The starting design is a 74-residue minibinder that rests its second and third helices against the target, a bacterial putative Se/S carrier protein-like domain-containing protein (possibly just one domain of it). All structures and outcomes here are computed predictions, untested by experiment.

Target sequence: MKKKELKLVVTFHTTADAMAMEKACKEQEVPGRIIPVPRAISAGCGLAWCAGLSDREQIMAMMKKTGIEEEEIHECLV

Starting design: PVDVDKMSDEEVIKRFKKVAKKNGETDLIDNMLDMFEEAEDPDYDEDEKEYIYRQIIKFLKNYLKYVQEQEANQ

Computed backbone of the complex, before any changes:
Amino acid sequence: MKKKELKLVVTFHTTADAMAMEKACKEQEVPGRIIPVPRAISAGCGLAWCAGLSDREQIMAMMKKTGIEEEEIHECLV
Amino acid sequence: PVDVDKMSDEEVIKRFKKVAKKNGETDLIDNMLDMFEEAEDPDYDEDEKEYIYRQIIKFLKNYLKYVQEQEANQ
Repeated sequence: MKKKELKLVVTFHTTADAMAMEKACKEQEVPGRIIPVPRAISAGCGLAWCAGLSDREQIMAMMKKTGIEEEEIHECLV
Repeated sequence: PVDVDKMSDEEVIKRFKKVAKKNGETDLIDNMLDMFEEAEDPDYDEDEKEYIYRQIIKFLKNYLKYVQEQEANQ
């Protein structure tokens, strides 16, 4: 049985932003993976970035440095 | 001139794979296959599986429209 965990979920306004996030995270070895936007979140282009809660500051710093703008940031069970 | 919003789900997936491969987006293709496989997890009920599937298709359609817009702006 799979247990859901509380995760950081970042949504994006456009598919282009989500693609930029995925590429930047792989290039800079930032933790996480792309997931379908959870049902609890009513936002975005259909996909979101999912990572551990302890990764929040690393992710936000990378996004600011790279110029990727999030739509929303949530903590939700995934 | 293809209207993405009128394409069937199967046509969207097929077109996405072709366009993404041409654009060198092999990681994006791999991520899509992983998400479809995750959607088949038996721990999801049918409503959640359908929701996940619709989100993936939504993303694929938006990708195709994005590429079309980039080509049209040249």

Binder helix 2 runs past the target's Glu22, Lys26 and the strand from Arg33 to Pro36. Helix 3 covers the target's loop residues Val37 to Arg39 and Gly44 to Gly46, and reaches the target helix bearing Thr15 and Met19.

## Design 1: M35N

Binder Met35, in helix 2, lies against target Ile35, Pro36 and Leu47. What happens when M35N makes it shorter and polar?

Result: The design ranks about level with the start and is not kept. Asn35 still touches target Pro36 and hydrogen-bonds to Arg33 and the Ile34 backbone, perhaps offsetting the lost hydrophobic contact.

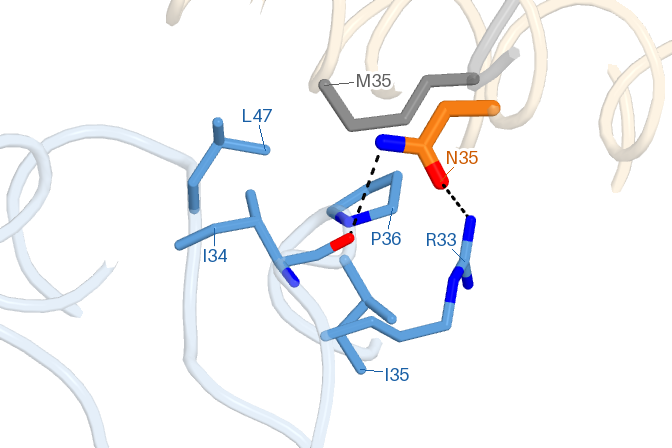
M35N beside target Arg33 to Pro36 and Leu47, with the old side chain gray, the new one orange and target residues blue. Throughout, dashed lines are the polar contacts of just the one model drawn; the text counts only contacts that most of the models share.

## Design 2: N31Q and D41E

Binder Asn31 hydrogen-bonds to target Glu22 and touches Ile34, while the binder's loop residue Asp41 forms a salt bridge with target Lys2. What if N31Q and D41E lengthen each by one carbon?

Result: The ranking hardly moves, so the start stays. Gln31 makes the same contacts as asparagine, and Glu41 finds no lasting partner.

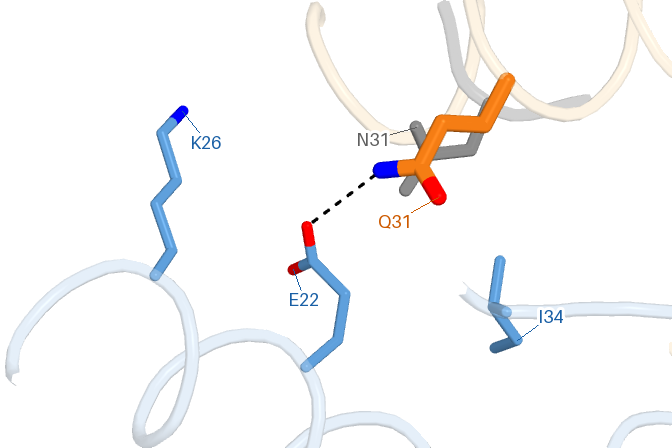
N31Q with target Glu22, Lys26 and Ile34.

## Design 3: D41E

What does D41E do alone, given binder Asp41's pairing with target Lys2?

Result: It scores on a par with the start and is set aside. Glu41 only grazes target Lys2, which suggests that this salt bridge contributes little.

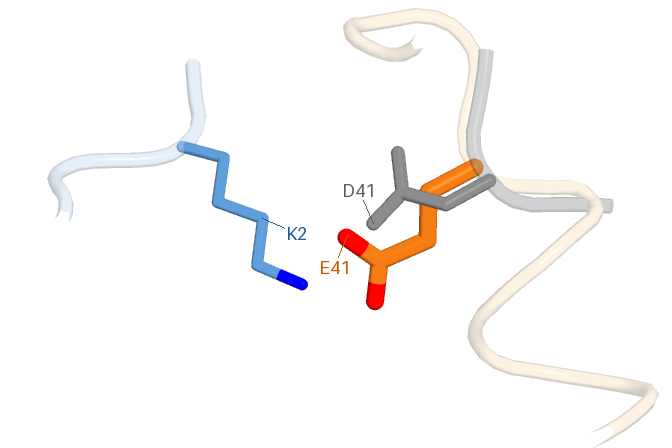
D41E with target Lys2.

## Design 4: D43L

Binder Asp43, in the same loop, brushes target Met1 and Lys2. How does the hydrophobic replacement D43L fare?

Result: Predicted binding is essentially unchanged, and the mutation is dropped. Leu43 settles against target Lys2, while binder Gln55 loses contact with target Gly46.

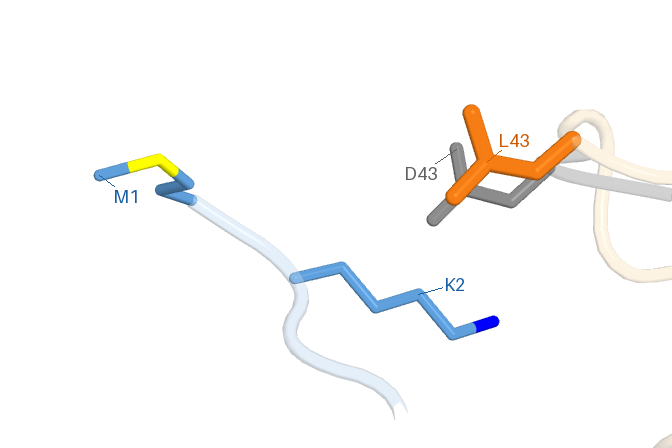
D43L with target Met1 and Lys2.

## Design 5: D27M and K58L

Binder Asp27, in helix 2, forms a salt bridge with target Lys26 but sits near the similarly negative Glu22. Binder Lys58, in helix 3, hydrogen-bonds to the target's Gly44 backbone and touches Cys45. What if D27M and K58L remove both charges?

Result: The pair ranks about even with the start, which remains the best design so far. Met27 lies along target Glu22 and Lys26, while Leu58 scarcely reaches target Cys45. A gain and a loss may cancel, or neither may matter much.

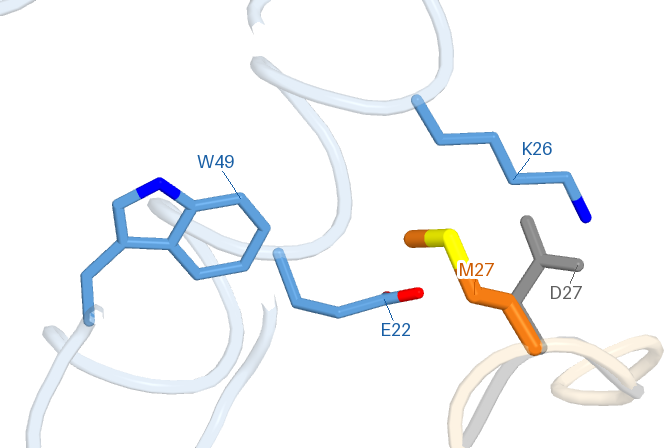
D27M with target Glu22, Lys26 and Trp49, the old binder overlaid on the new pose.

## Design 6: M35E

What if M35E puts a negative charge where binder Met35 meets target Ile35, Pro36 and Leu47?

Result: The ranking holds steady, and methionine stays. Glu35 keeps target Ile35 and Pro36 and exchanges Leu47 for a salt bridge with Arg33. This site seems to accept both polar and hydrophobic side chains.

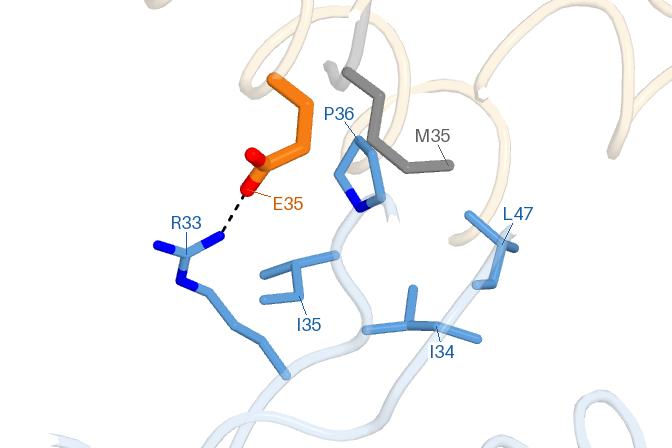
M35E with target Arg33 to Pro36 and Leu47.

## Design 7: D27L and N31S

Binder Asp27 sits by target Glu22 and Lys26, and binder Asn31, a helical turn away, contacts target Glu22 and Ile34. How do D27L and N31S fare together?

Result: This design ranks better and becomes the best design so far. Leu27 rests against target Glu22 and Lys26, and Ser31 preserves the hydrogen bond to Glu22. Leucine plausibly relieves charge repulsion while covering the carbon stretches of both target side chains, though neither mutation can be credited alone.

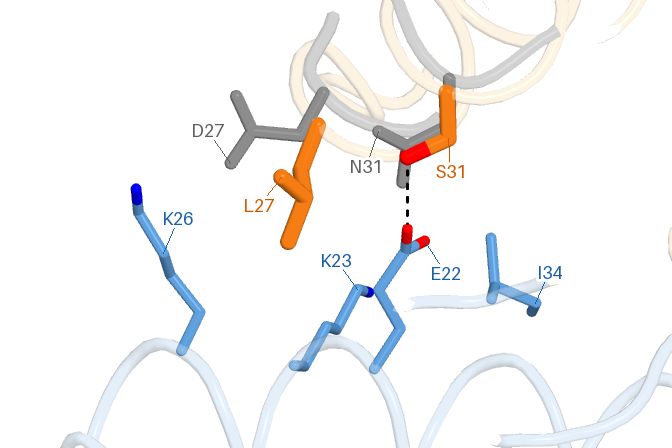
D27L and N31S with target Glu22, Lys23, Lys26 and Ile34.

## Design 8: L27F and Y51T

Binder Leu27 now touches target Glu22 and Lys26. Binder Tyr51, in helix 3, lies against target Pro38 and Arg39 and hydrogen-bonds to the backbone of Val37 and Pro38. What follows when L27F enlarges one and Y51T shrinks the other?

Result: The design scores far below the best design so far and is discarded. Its placement is too uncertain to assign contacts. Threonine probably cannot reach the loop as tyrosine does, but the bulkier phenylalanine may also contribute.

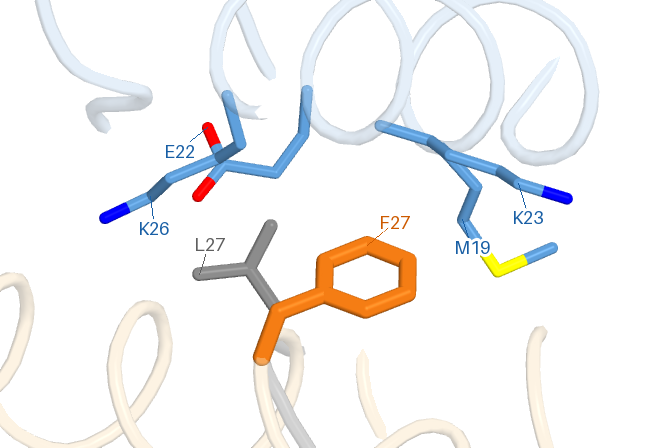
L27F with target Met19, Glu22, Lys23 and Lys26.

## Design 9: E25L

Binder Glu25, in the loop before helix 2, forms a salt bridge with target Lys23. What does the uncharged E25L do?

Result: The mutation is predicted to diminish binding and is not kept. Leu25 only skims target Met19, and binder Met32 loses contact with target Leu47. Leucine apparently offers too little to replace the charge pair.

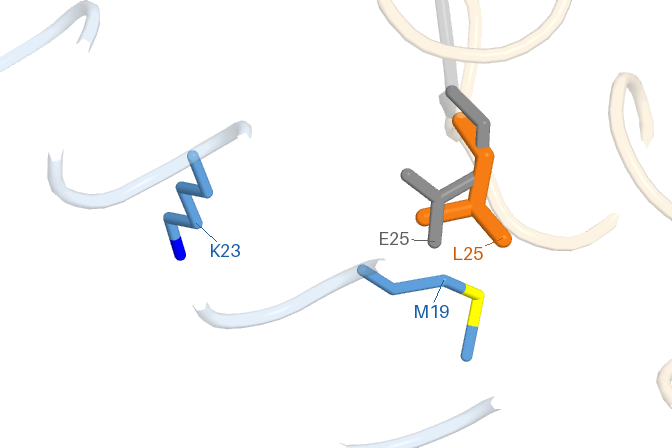
E25L with target Met19 and Lys23.

## Design 10: S31A and Y44H

Binder Ser31 hydrogen-bonds to target Glu22, and the binder's loop residue Tyr44 lightly touches target Lys2. What comes of S31A with Y44H?

Result: The pair ranks worse, and both are dropped. Ala31 lacks the hydrogen bond, and His44 has no stable partner. Binder Leu27 also parts from target Glu22, and binder Glu38 from target Arg33. Losing the serine hydroxyl is a plausible cause, although Y44H cannot be excluded.

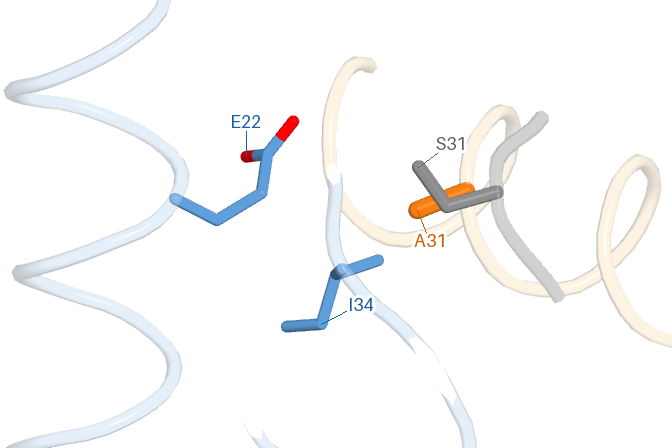
S31A with target Glu22 and Ile34.

## Design 11: Y66E

Binder Tyr66, late in helix 3, leans on target Ala16. What happens when Y66E swaps the ring for a carboxylate?

Result: The mutation is predicted to boost binding greatly and is carried forward. Glu66 nestles against target Thr14 and Thr15, hydrogen-bonding to the Thr15 side chain and the backbone of Thr15 and Ala16. Backbone NH groups are exposed at the start of a helix, so glutamate likely caps this one. Among other gains, binder Glu25 now touches target Met19.

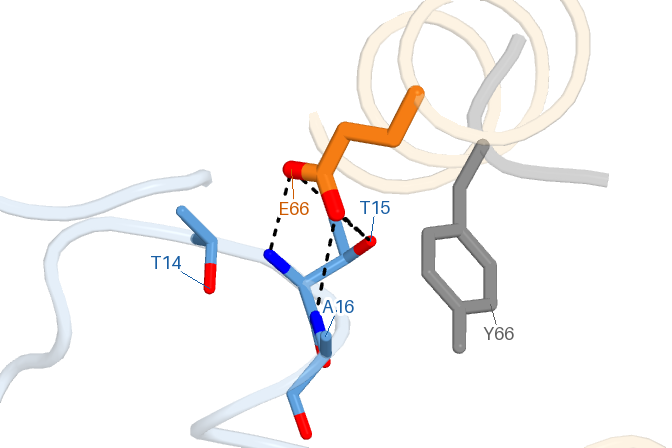
Y66E with target Thr14, Thr15 and Ala16.

## Design 12: M35N and I52L

Binder Met35 covers target Ile34 to Pro36 and Leu47, and binder Ile52 meets the same Pro36 from helix 3. What do M35N and I52L do together?

Result: They score above the best design so far, and both are kept. Asn35 hydrogen-bonds to the target's Ile34 backbone, and Leu52 stays on target Pro36. Since M35N alone is neutral in the starting design, the gain may come from leucine's shape, the combination or the intervening mutations.

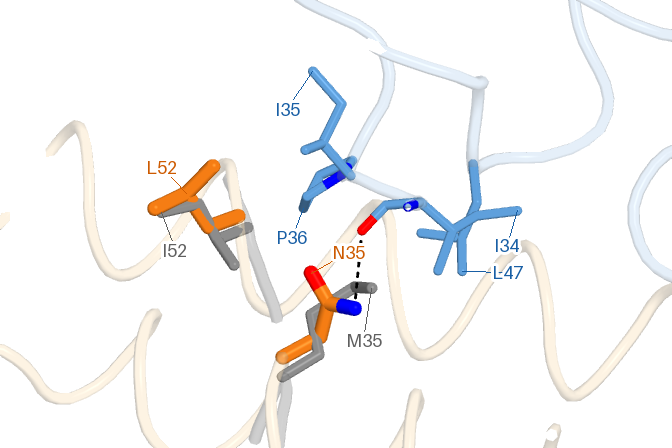
M35N and I52L with target Ile34, Ile35, Pro36 and Leu47.

## Design 13: N62F

Binder Asn62, in helix 3, hydrogen-bonds to the backbone of target Cys45. How does the aromatic N62F compare?

Result: It ranks far worse, so asparagine stays. Phe62 touches target Cys45 but cannot make that bond, and binder Lys58 and Phe59 lose target Cys45 and Ala18, respectively. The ring probably leaves a backbone group unpaired while crowding its neighbors.

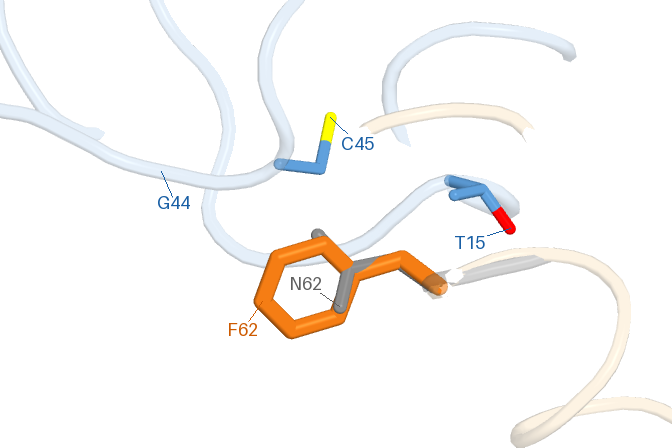
N62F with target Thr15, Gly44 and Cys45.

## Design 14: E48N

Binder Glu48, early in helix 3, forms a salt bridge with target Arg39. What if E48N makes it shorter and neutral?

Result: Little changes in the ranking, and glutamate is retained. Asn48 hardly reaches target Arg39, so this salt bridge appears dispensable.

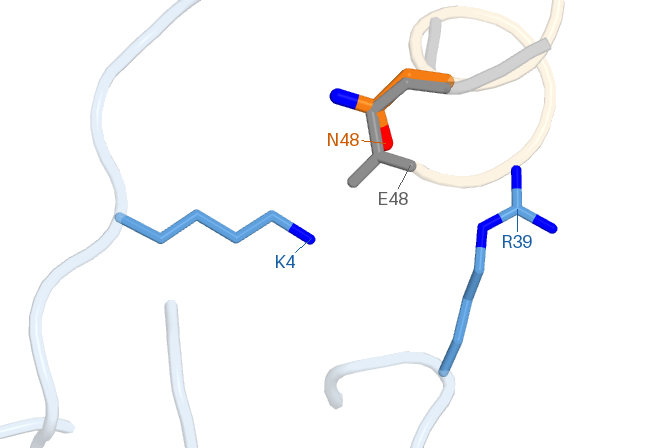
E48N with target Lys4 and Arg39.

## Design 15: L28K and F59N

Binder Leu28, in helix 2, touches target Met19. Binder Phe59, in helix 3, sits among target Thr15, Ala18, Cys45, Gly46 and Leu47. What happens when L28K and F59N make both polar?

Result: Predicted binding is sharply diminished, and neither is kept. The binder adopts a different pose, with Lys28 near the target's likewise positive Arg56, and Asn59 touching target Leu6 and hydrogen-bonding to Glu75. One or both hydrophobic residues likely anchor the original pose.

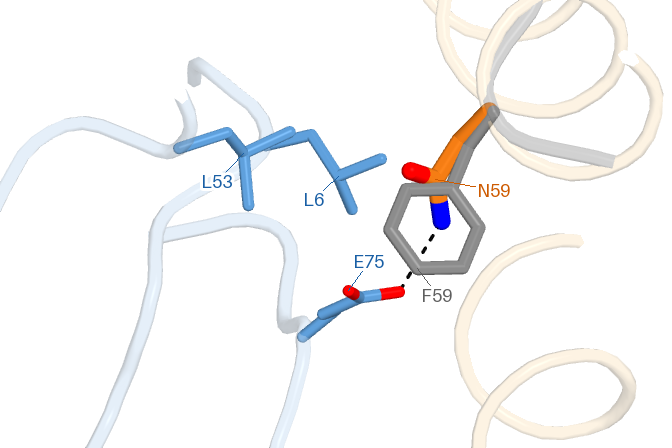
F59N with target Leu6, Leu53 and Glu75, the old binder overlaid on the new pose.

## Design 16: K58R

Binder Lys58 now lies along target Cys45 and Gly46. What is the effect of K58R, which keeps the charge but broadens the tip?

Result: The design scores far below the best design so far and is set aside. Arg58 hydrogen-bonds to the target's Gly44 backbone in place of lysine's contacts, and binder Phe59 loses target Ala18. As leucine is tolerated here in design 5, alongside D27M, arginine's bulk may be the problem.

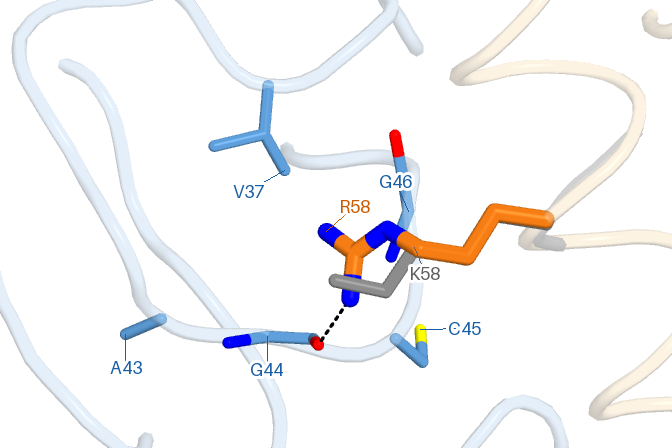
K58R with target Val37 and Ala43 to Gly46.

## Design 17: E38K

Binder Glu38, in helix 2, pairs with target Arg33 in the starting design but now only grazes target Lys2. What does the charge reversal E38K bring?

Result: This design ranks better and becomes the best design so far. Lys38 sits near target Arg33, where two positive charges should repel, so the contacts do not explain the gain.

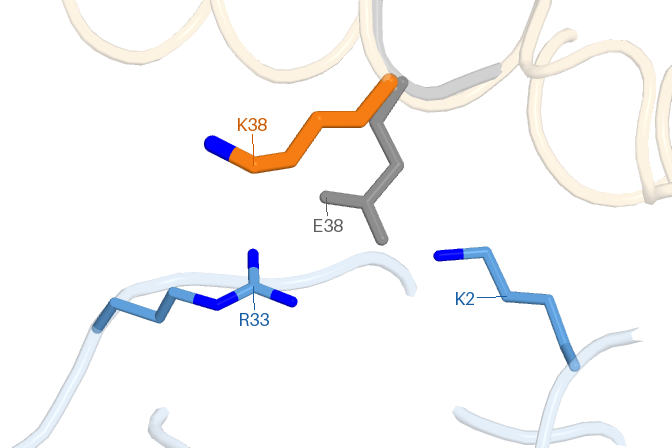
E38K with target Lys2 and Arg33.

## Design 18: E48W

Binder Glu48 still pairs with target Arg39. What if E48W puts a large aromatic ring there?

Result: The design ranks far worse and is dropped. Trp48 lies against target Arg39, but binder Tyr44, Lys58 and Phe59 lose target Lys2, Cys45 and Ala18, respectively. Because asparagine is tolerated here, bulk is a likelier cause than the lost charge.

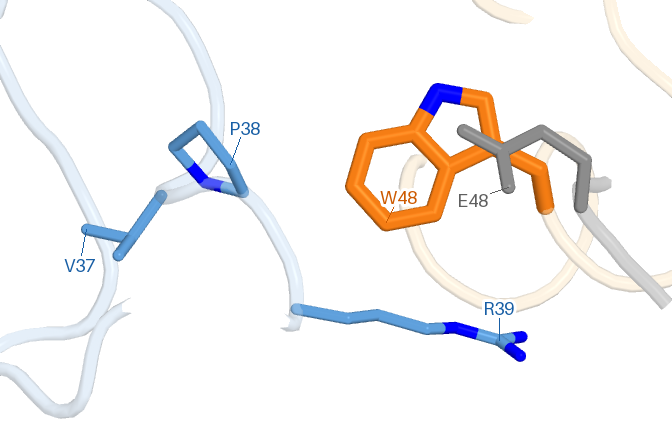
E48W with target Val37, Pro38 and Arg39.

## What the predictions favor

Design 17 is the best overall, carrying D27L, N31S, M35N, E38K, I52L and Y66E. It ranks far better than the start, and its interface is predicted with confidence.

Final design: PVDVDKMSDEEVIKRFKKVAKKNGETLLIDSMLDNFEKAEDPDYDEDEKEYLYRQIIKFLKNYLKEVQEQEANQ

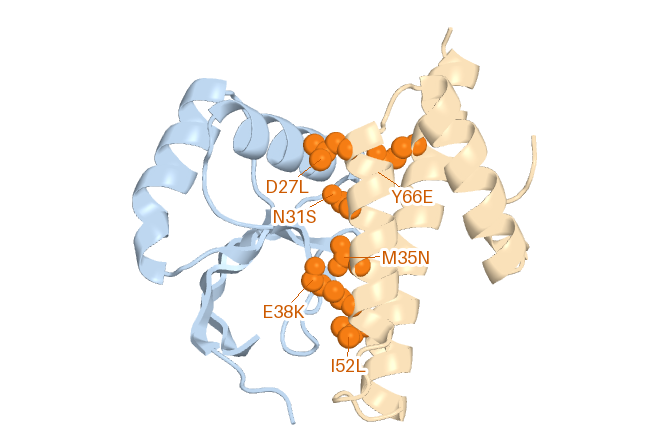
The final complex, with the target pale blue, the binder pale orange and side chains that differ from the start as orange spheres.

The predictions favor a hydrophobic center on the binder, with Phe59 between the target's Thr15 and Leu47, Leu28 and Tyr63 on target Met19, and Leu52 on target Pro36. Around it, they favor side chains that hydrogen-bond to the target's backbone. Binder Glu66, at target Thr15 and Ala16, and binder Asn62, at target Cys45, have the clearest support. Binder Tyr51 and Asn35 play similar roles, though the case for them rests on paired mutations.

Along the target's Glu22, Lys23 and Lys26, the favored binder has an acid at 25, leucine at 27 and a small hydrogen-bond donor at 31. Lysine is favored at binder position 38 for no evident reason, while the salt bridges from 41 and 48 seem optional. The predictions argue against making binder positions 28 and 59 polar together, pairing a larger 27 with a smaller 51, or adding bulk at 48, 58 or 62, where each larger side chain tried also separates binder Phe59 from target Ala18.